Interviewer: This site on the peptide ABC transporter ATP-binding protein from Campylobacter sputorum mixes greasy and aromatic side chains with charged ones, many of them arginines. How does a 66-residue minibinder cover the former while accommodating the latter?

The target is MSRLKVVNLHKNYLIKRHILEHYEKLEILKDINFEIKSGEDLAILGSSGSGKSTLARMLCMLEICDKGEIYLDDINITNLKFNEQRKLRSHIQYVFQNTHLSLNPKRSIMQLFKDVYLNFNIKFDKSDLLKILENLGLKEDILDKKPYEISGGMSARIALARALIVKPKFLILDEITSGLDFLNQKKLLILLKELKKNYNISYILITHNLEVAKFLCKNALILENGEVVYNGTFEDAKQNKYYAKFQKAIKK

The starting binder is NEKTEILSFLEESAEILDVMLMEVFGSGSDDDDEDAKQYQQLFKARDQIRELLAFLQEIFEEEDEE

Predicted starting complex, target first:
Amino acid sequence: MSRLKVVNLHKNYLIKRHILEHYEKLEILKDINFEIKSGEDLAILGSSGSGKSTLARMLCMLEICDKGEIYLDDINITNLKFNEQRKLRSHIQYVFQNTHLSLNPKRSIMQLFKDVYLNFNIKFDKSDLLKILENLGLKEDILDKKPYEISGGMSARIALARALIVKPKFLILDEITSGLDFLNQKKLLILLKELKKNYNISYILITHNLEVAKFLCKNALILENGEVVYNGTFEDAKQNKYYAKFQKAIKK
Amino acid sequence: NEKTEILSFLEESAEILDVMLMEVFGSGSDDDDEDAKQYQQLFKARDQIRELLAFLQEIFEEEDEE
Repeated sequence: MSRLKVVNLHKNYLIKRHILEHYEKLEILKDINFEIKSGEDLAILGSSGSGKSTLARMLCMLEICDKGEIYLDDINITNLKFNEQRKLRSHIQYVFQNTHLSLNPKRSIMQLFKDVYLNFNIKFDKSDLLKILENLGLKEDILDKKPYEISGGMSARIALARALIVKPKFLILDEITSGLDFLNQKKLLILLKELKKNYNISYILITHNLEVAKFLCKNALILENGEVVYNGTFEDAKQNKYYAKFQKAIKK
Repeated sequence: NEKTEILSFLEESAEILDVMLMEVFGSGSDDDDEDAKQYQQLFKARDQIRELLAFLQEIFEEEDEE
């Protein structure tokens, strides 16, 4: 049973607007608290600049907080050194918003998959890879292609396939439907639901799109100006003023 | 416009570095100290880009308010 827990998390930048002025604190995250258990899927919602992506990067050890702690089960992962982070990278994986940018354009898709096996010290197993491709609706012929030959919908599925190789417990999905047309967005969301049948993964979905969030997740964490303004189920959220305001803003 | 293009370029650059940091490094040797140093250098470079991005976003918003 896996758990990801966040306690009193803060993130600031120190900025100096003019050379003769004192440093100002730009608060990005302010006292963030929440927990995700194995089998739960969490949507992290908020407007642009709310701190969603900063929080997501901290959950996978890509950002260092100024205060607070993050636990993966009983392990404090807040300030791990490289070798310790390296050992835990397989447990928490991240699919970035611009999935094409995650695909080195100089390598074939097969090479990109083999790199994951090598980097995580997993013996390459083509039958395992073909099974993952099948679960993602990808044909074997993509393996000979280069990233520039891949559509946006296919690039998201390839990024997912690379993450699934290491069998993560938590998968951060950062605005992964952004930039897809409506049909491809629906196809990807349905695929993500079906993946739960074959993989024991908890999704952490970063999005501003309430319909996407409600489709994939039962639980919501709503951020505004670096603060949690709601933490609970979507069912309980119907009466929350921030939820209703957010819902109206995105319907336009 | 040039402000939007600069912000987008920095965001994409930081994201590429985030991708690299998520990949576990392997060297031709088992020298963990060299891998850790390279990781730390990439981590610092990515942090500097995100700090610059935050700074420019503040400046561009201040100018737009005038």

Designer: It offers two helices joined by a loop. Each step makes substitutions in the template, our best binder so far. All structures and outcomes here are computed, with effects inferred by comparing predicted interfaces, and nothing is measured.

Interviewer: Binder G26, ending the first helix, has no steady contact. Would binding be better or worse after G26Q?

Designer: Better, by prediction, so this becomes the template. The glutamine hydrogen-bonds to target Q93 and lies against R89 and F120, while its backbone bonds to R89. It probably fills space that glycine leaves empty.

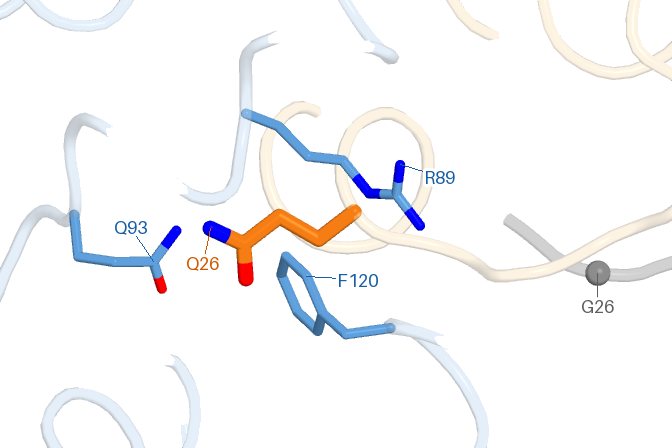
G26Q beside target R89, Q93 and F120, with the old residue gray, the new one orange and the target blue. Each close-up shows one of several predicted models, with close polar atoms joined by dashes; some don't hold up in repeat predictions, and the text doesn't count them.

Interviewer: Binder R50, in the second helix, rests against target R57 despite their like charges. How do you rate R50K?

Designer: Harmful, the prediction suggests. Lysine reaches target Y13 and forms a salt bridge with E63, but stays near R57's charge without nestling against it. Arginine's flat end may stack there in a way lysine cannot.

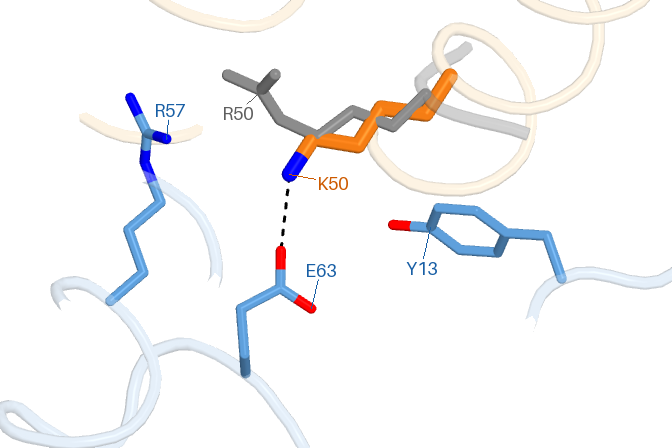
R50K with target Y13, R57 and E63.

Interviewer: Binder G28, in the loop, bonds through its backbone to target N119; R46 engages target E63 and the L62 backbone; E51 touches target Y13. Should G28W+R46V+E51W bind worse than the template?

Designer: Yes, it is predicted to be far worse. W51 adds contact with target I15 and the L14 backbone, but W28's backbone bonds to R86 instead, and V46 has no steady partner. Losing the arginine's bonds or crowding the loop could each be responsible.

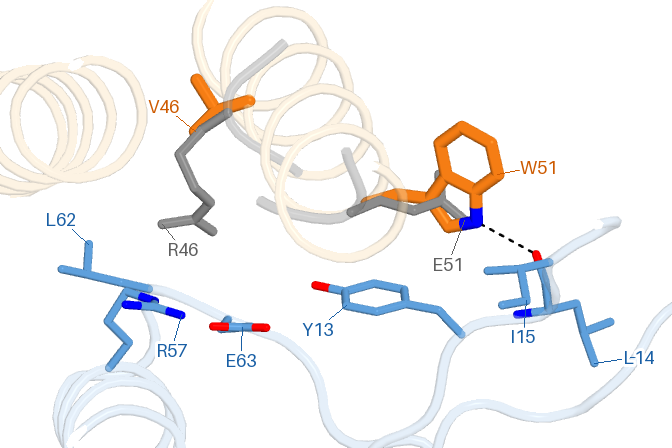
E51W and R46V with target Y13, L14, I15, R57, L62 and E63.

Interviewer: Take that loop glycine again, with its bond to target N119. Better or worse after G28N?

Designer: Neither; predicted binding is similar, and the template stays. Asparagine keeps that bond and adds others to target N121 and the L118 backbone. Such bonds may only repay the cost of displacing water.

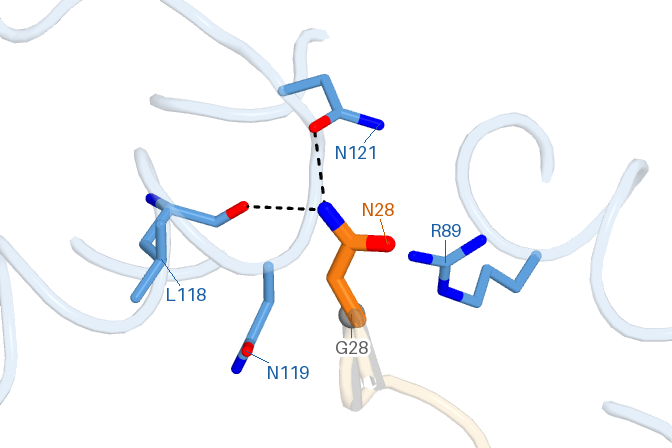
G28N with target R89, L118, N119 and N121.

Interviewer: Binder M22, in the first helix, sits among target C60, L62, Y94 and F96. With G28 still at target N119 and E51 at Y13, rate M22F+G28N+E51K.

Designer: Likely beneficial in the prediction, and all three enter the template. F22 meets target L62, Y94 and F96, N28 bonds to N119 and N121, and K51 adds a bond to the L14 backbone. A ring plausibly suits that aromatic patch. G28N alone is neutral, which points toward the other two, but I cannot separate them.

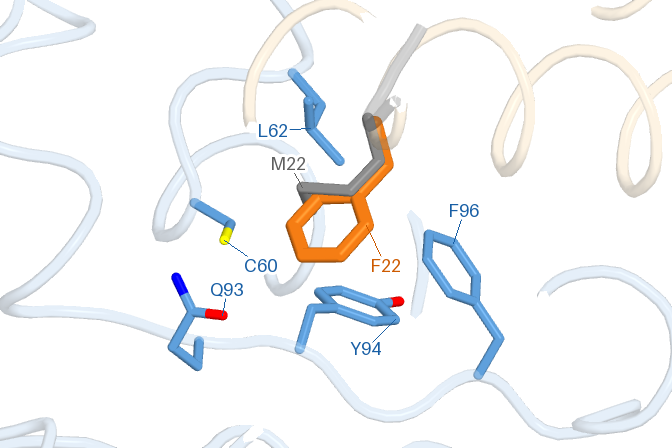
M22F with target C60, L62, Q93, Y94 and F96.

Interviewer: In the first helix, binder D18 forms a salt bridge with target R57 and touches F96, while L21 grazes target L62. Binder Q38 has no steady partner. Is D18N+L21I+Q38R a keeper?

Designer: No, it is expected to bind worse. I21 and R38 engage no more than their predecessors, while N18 touches target R57 without the salt bridge. That missing charge is my suspect.

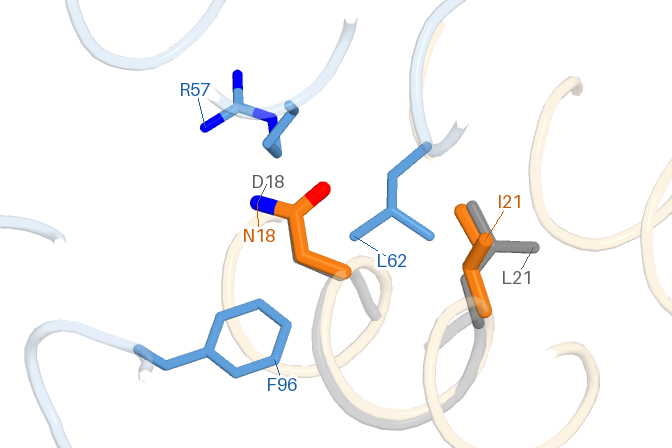
D18N and L21I with target R57, L62 and F96.

Interviewer: And D18N alone, at that same contact with target R57 and F96: better or worse?

Designer: Worse, the prediction says. Asparagine is nearly the same shape and still touches both residues, so the charge probably matters. It may also help binder R50 sit against target R57, a contact that disappears here.

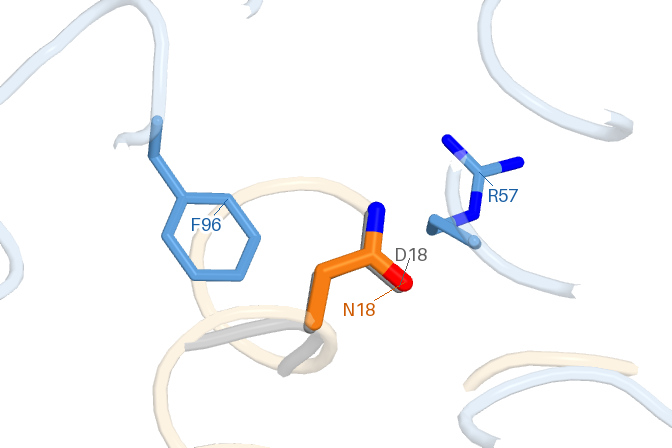
D18N with target R57 and F96.

Interviewer: Binder Y39, in the second helix, leans on target F82 and hydrogen-bonds to the M61 backbone. Your rating of Y39F?

Designer: Most likely neutral for predicted binding, so it is not adopted. The ring keeps target F82 and picks up L62. The hydroxyl appears dispensable.

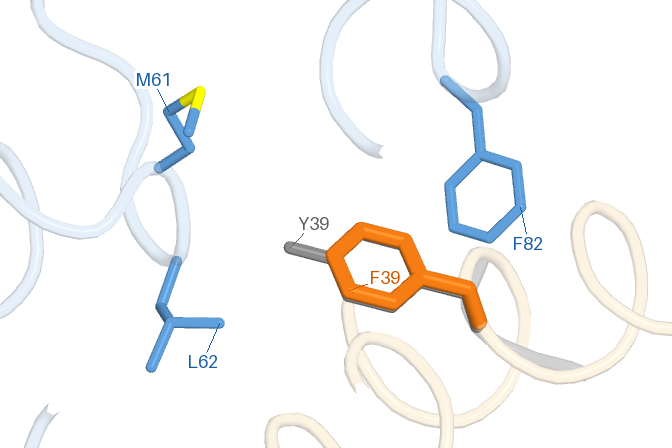
Y39F with target M61, L62 and F82.

Interviewer: Binder F25 nestles among target M61, L62, F82, Q85, R86 and R89, while binder D32 and D35 form salt bridges with R86. Should F25Q+D32P+D35N fall behind the template?

Designer: No, it is predicted to be about level, and the template stays. Both salt bridges go, but Q25 hydrogen-bonds to target Q85, R89 and the M61 backbone. N35 retains target F82, which P32 only brushes. The new bonds may compensate, or the bridges may be worth little.

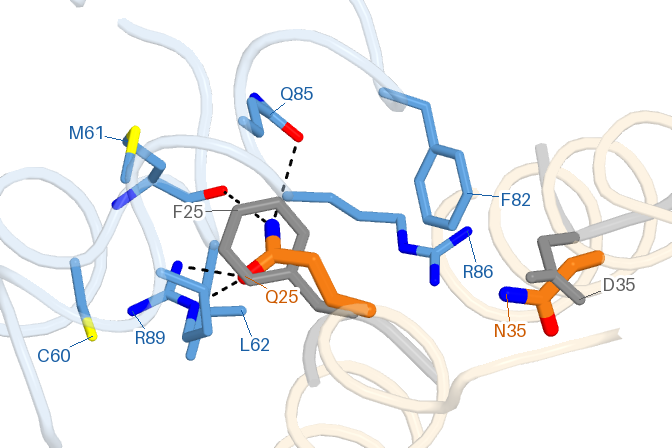
F25Q and D35N with target M61, L62, F82, Q85, R86 and R89.

Interviewer: Binder D18 pairs with target R57, R46 with E63 and the L62 backbone, and F55 covers target I15 and R17. Better or worse after D18F+R46K+F55M?

Designer: Predicted worse. F18 touches target R57, L62, Y94 and F96, but cannot form the salt bridge. K46 keeps only E63, and M55 shifts to target K16. This fits a need for an acid at binder position 18, though any of the three could contribute.

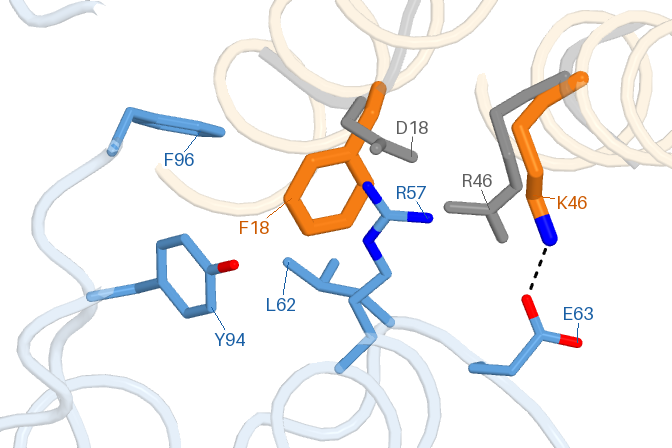
D18F and R46K with target R57, L62, E63, Y94 and F96.

Interviewer: Binder Q26 engages target R89, Q93 and F120, R50 rests on R57, and F55 on I15 and R17. Rate Q26N+R50K+F55Y.

Designer: Probably harmful, going by the prediction. N26 and Y55 keep the same partners, whereas K50 loses the close fit to target R57. Since R50K hurts alone, it may be explanation enough.

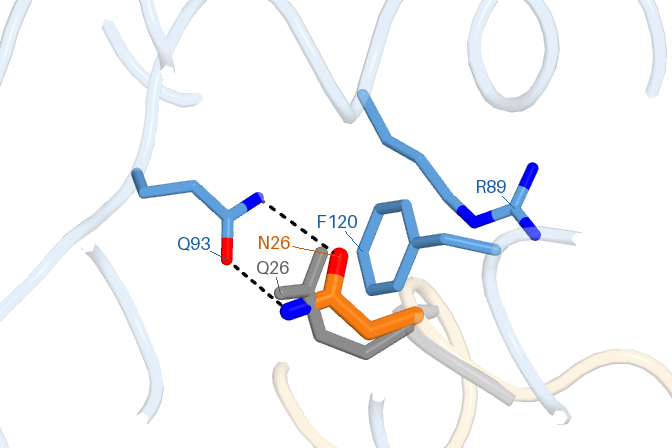
Q26N with target R89, Q93 and F120.

Interviewer: Binder S27, in the loop, hydrogen-bonds to target R86, which D32 also pairs with. Binder E62 forms a salt bridge with target R17. Should S27L+D32T+E62D trail the template?

Designer: Yes, its expected binding is weaker. D62 keeps its bridge and T32 loses contact. L27 turns to target V116 and N119, and binder N28 loses its hold on N119. Since D32 can be replaced in a neutral variant, I suspect the rearranged loop.

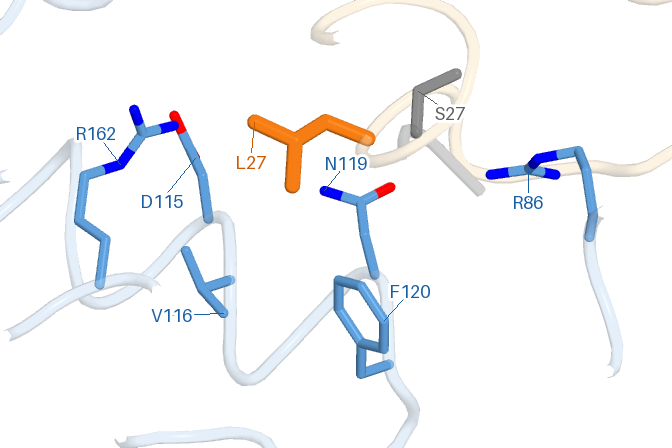
S27L with target R86, V116, N119 and F120.

Interviewer: Binder F22 meets target L62, Y94 and F96, D32 meets N83 and R86, and F55 meets I15 and R17. Better or worse after F22W+D32S+F55E?

Designer: Neither, as modelled, so nothing carries forward. W22 additionally reaches target C60 and Q93, S32 gives up the salt bridge, and E55 keeps I15 while bonding to the K16 backbone. The patch seems to have room for a larger ring, though gains and losses could be cancelling.

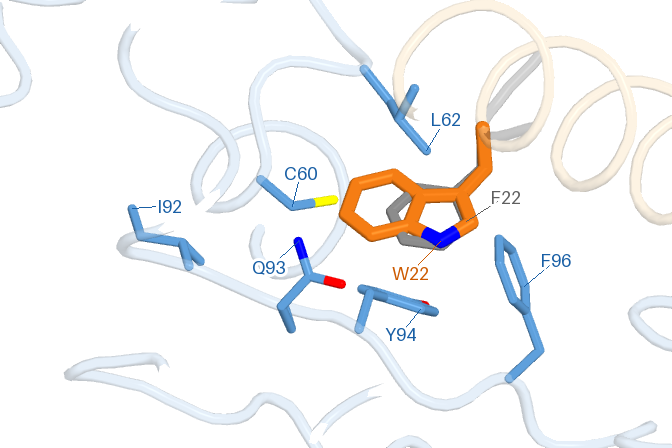
F22W with target C60, L62, Q93, Y94 and F96.

Interviewer: Binder S29, in the loop, just skims target R86. How would you rate S29K?

Designer: Neutral, by prediction, and the template is unchanged. The lysine finds no steady partner and probably faces solvent.

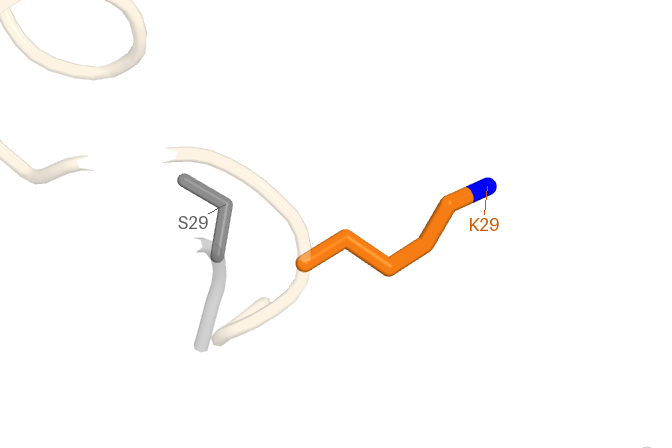
S29K, with no target residue close enough to draw.

Interviewer: Binder N28 bonds to target N119 and N121, A36 touches F82, and R50 lies against R57. Would we keep N28Q+A36F+R50I?

Designer: No, it is predicted to bind worse. Q28 touches target N119 but loses both hydrogen bonds, F36 still meets F82, and I50 contacts Y13 and R57. If arginine's flat end matters, isoleucine would be a poor stand-in, but no single cause is isolated.

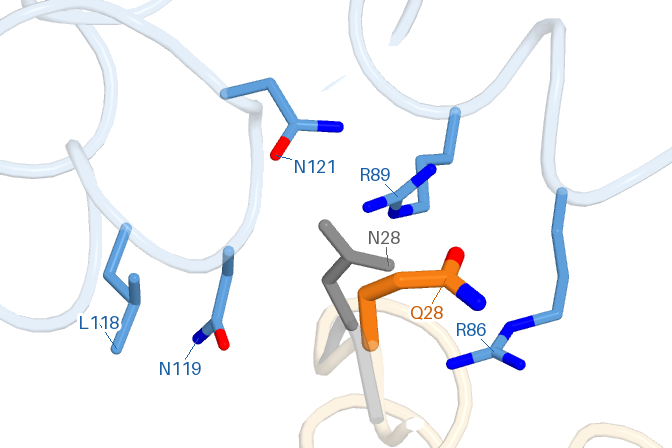
N28Q with target R86, R89, L118, N119 and N121.

Interviewer: Binder F22 occupies the aromatic patch, N28 holds target N119 and N121, and E62 pairs with R17. Better or worse after F22E+N28F+E62R?

Designer: Far worse, in the prediction. E22 forms a salt bridge with target R89 but abandons L62 and Y94. F28 touches L118 and N119 without hydrogen bonds, and R62 puts a positive charge beside target R17. A charge in a greasy patch, a bulky loop and repulsion could all contribute.

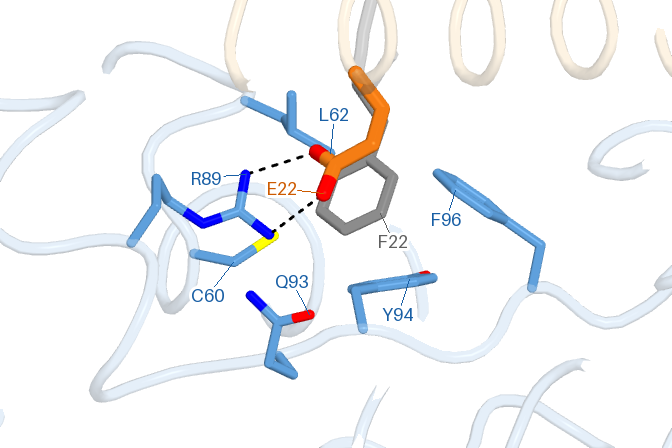
F22E with target C60, L62, R89, Q93, Y94 and F96.

Interviewer: Along the binder's second helix, R46 engages target E63 and the L62 backbone, A54 touches Y13, and E62 pairs with R17. Rate R46E+A54I+E62I.

Designer: Very harmful, the prediction indicates. I54 extends to target I15 and L26, but E46 only skims R57 and I62 has no steady contact. Losing both salt bridges is a plausible cause, though the bulkier I54 might also push the helix away.

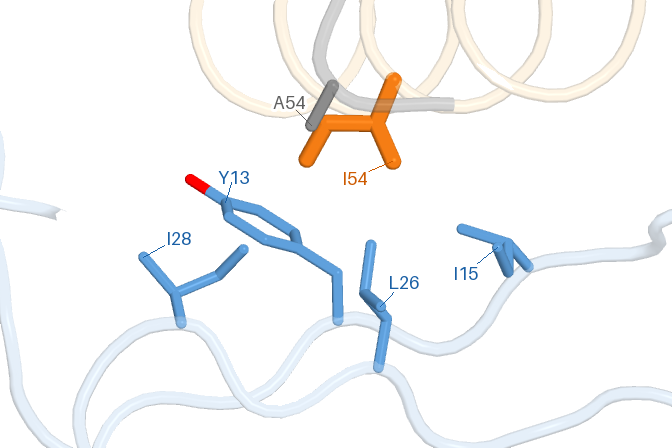
A54I with target Y13, I15, L26 and I28.

Interviewer: Binder R50 still rests against target R57. On the current template, should R50K bind worse?

Designer: Yes, it is again predicted worse. Lysine reaches target Y13 and E63 but loses the snug contact with R57, and binder D47 loses its bridge to target K11. Shape seems to count here as well as charge.

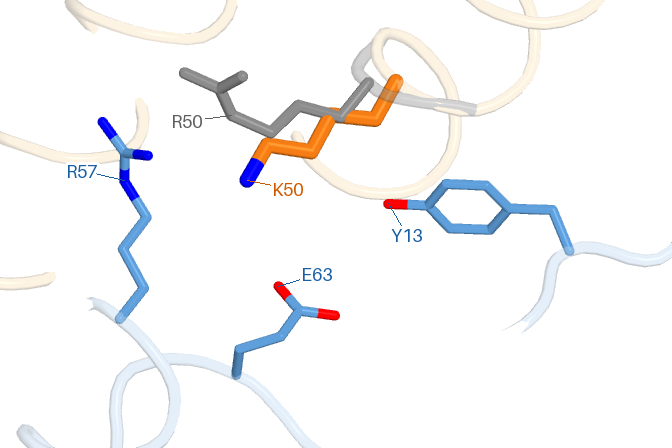
R50K on the current template, with target Y13, R57 and E63.

Interviewer: Which design comes out best overall?

Designer: The one carrying M22F+G26Q+G28N+E51K. It has a confidently modelled interface and is predicted to bind far better than the start.

Its sequence is NEKTEILSFLEESAEILDVMLFEVFQSNSDDDDEDAKQYQQLFKARDQIRKLLAFLQEIFEEEDEE

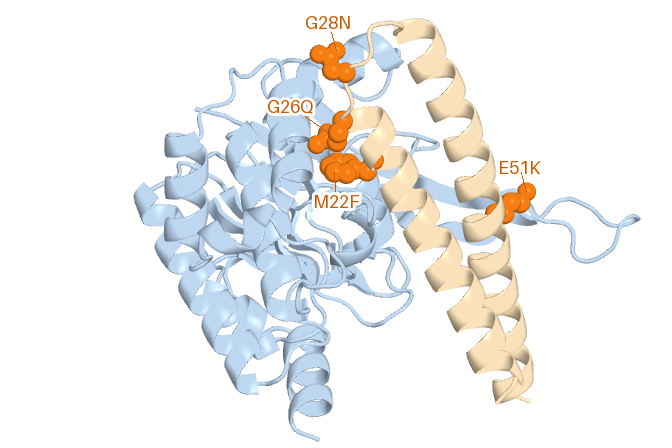
The final complex, with the target pale blue, the binder pale orange and the side chains that differ from the start as orange spheres.

Interviewer: So what does this target want from a binder?

Designer: The clearest predicted preferences, each from a lone substitution, are glutamine over glycine at binder position 26, beside target R89, Q93 and F120, and aspartate at 18 and arginine at 50, both against target R57.

Less directly, the predictions favor a hydrophobic, probably aromatic side chain at binder position 22, against target L62, Y94 and F96. They also favor arginine at 46 for target E63, an acid at 62 for target R17, and small residues at loop positions 27 and 28. Lysine at 51 belongs to the best design, though its own contribution is unknown. Binder position 29 and the Y39 hydroxyl look forgiving, as do 25, 32, 35 and 55 in certain combinations.

Avoid neutralizing binder D18 or replacing R50 with lysine, and be wary of charge at 22, bulk in the loop and reversed charges at 46 or 62. Extra contacts alone do not ensure better predicted binding.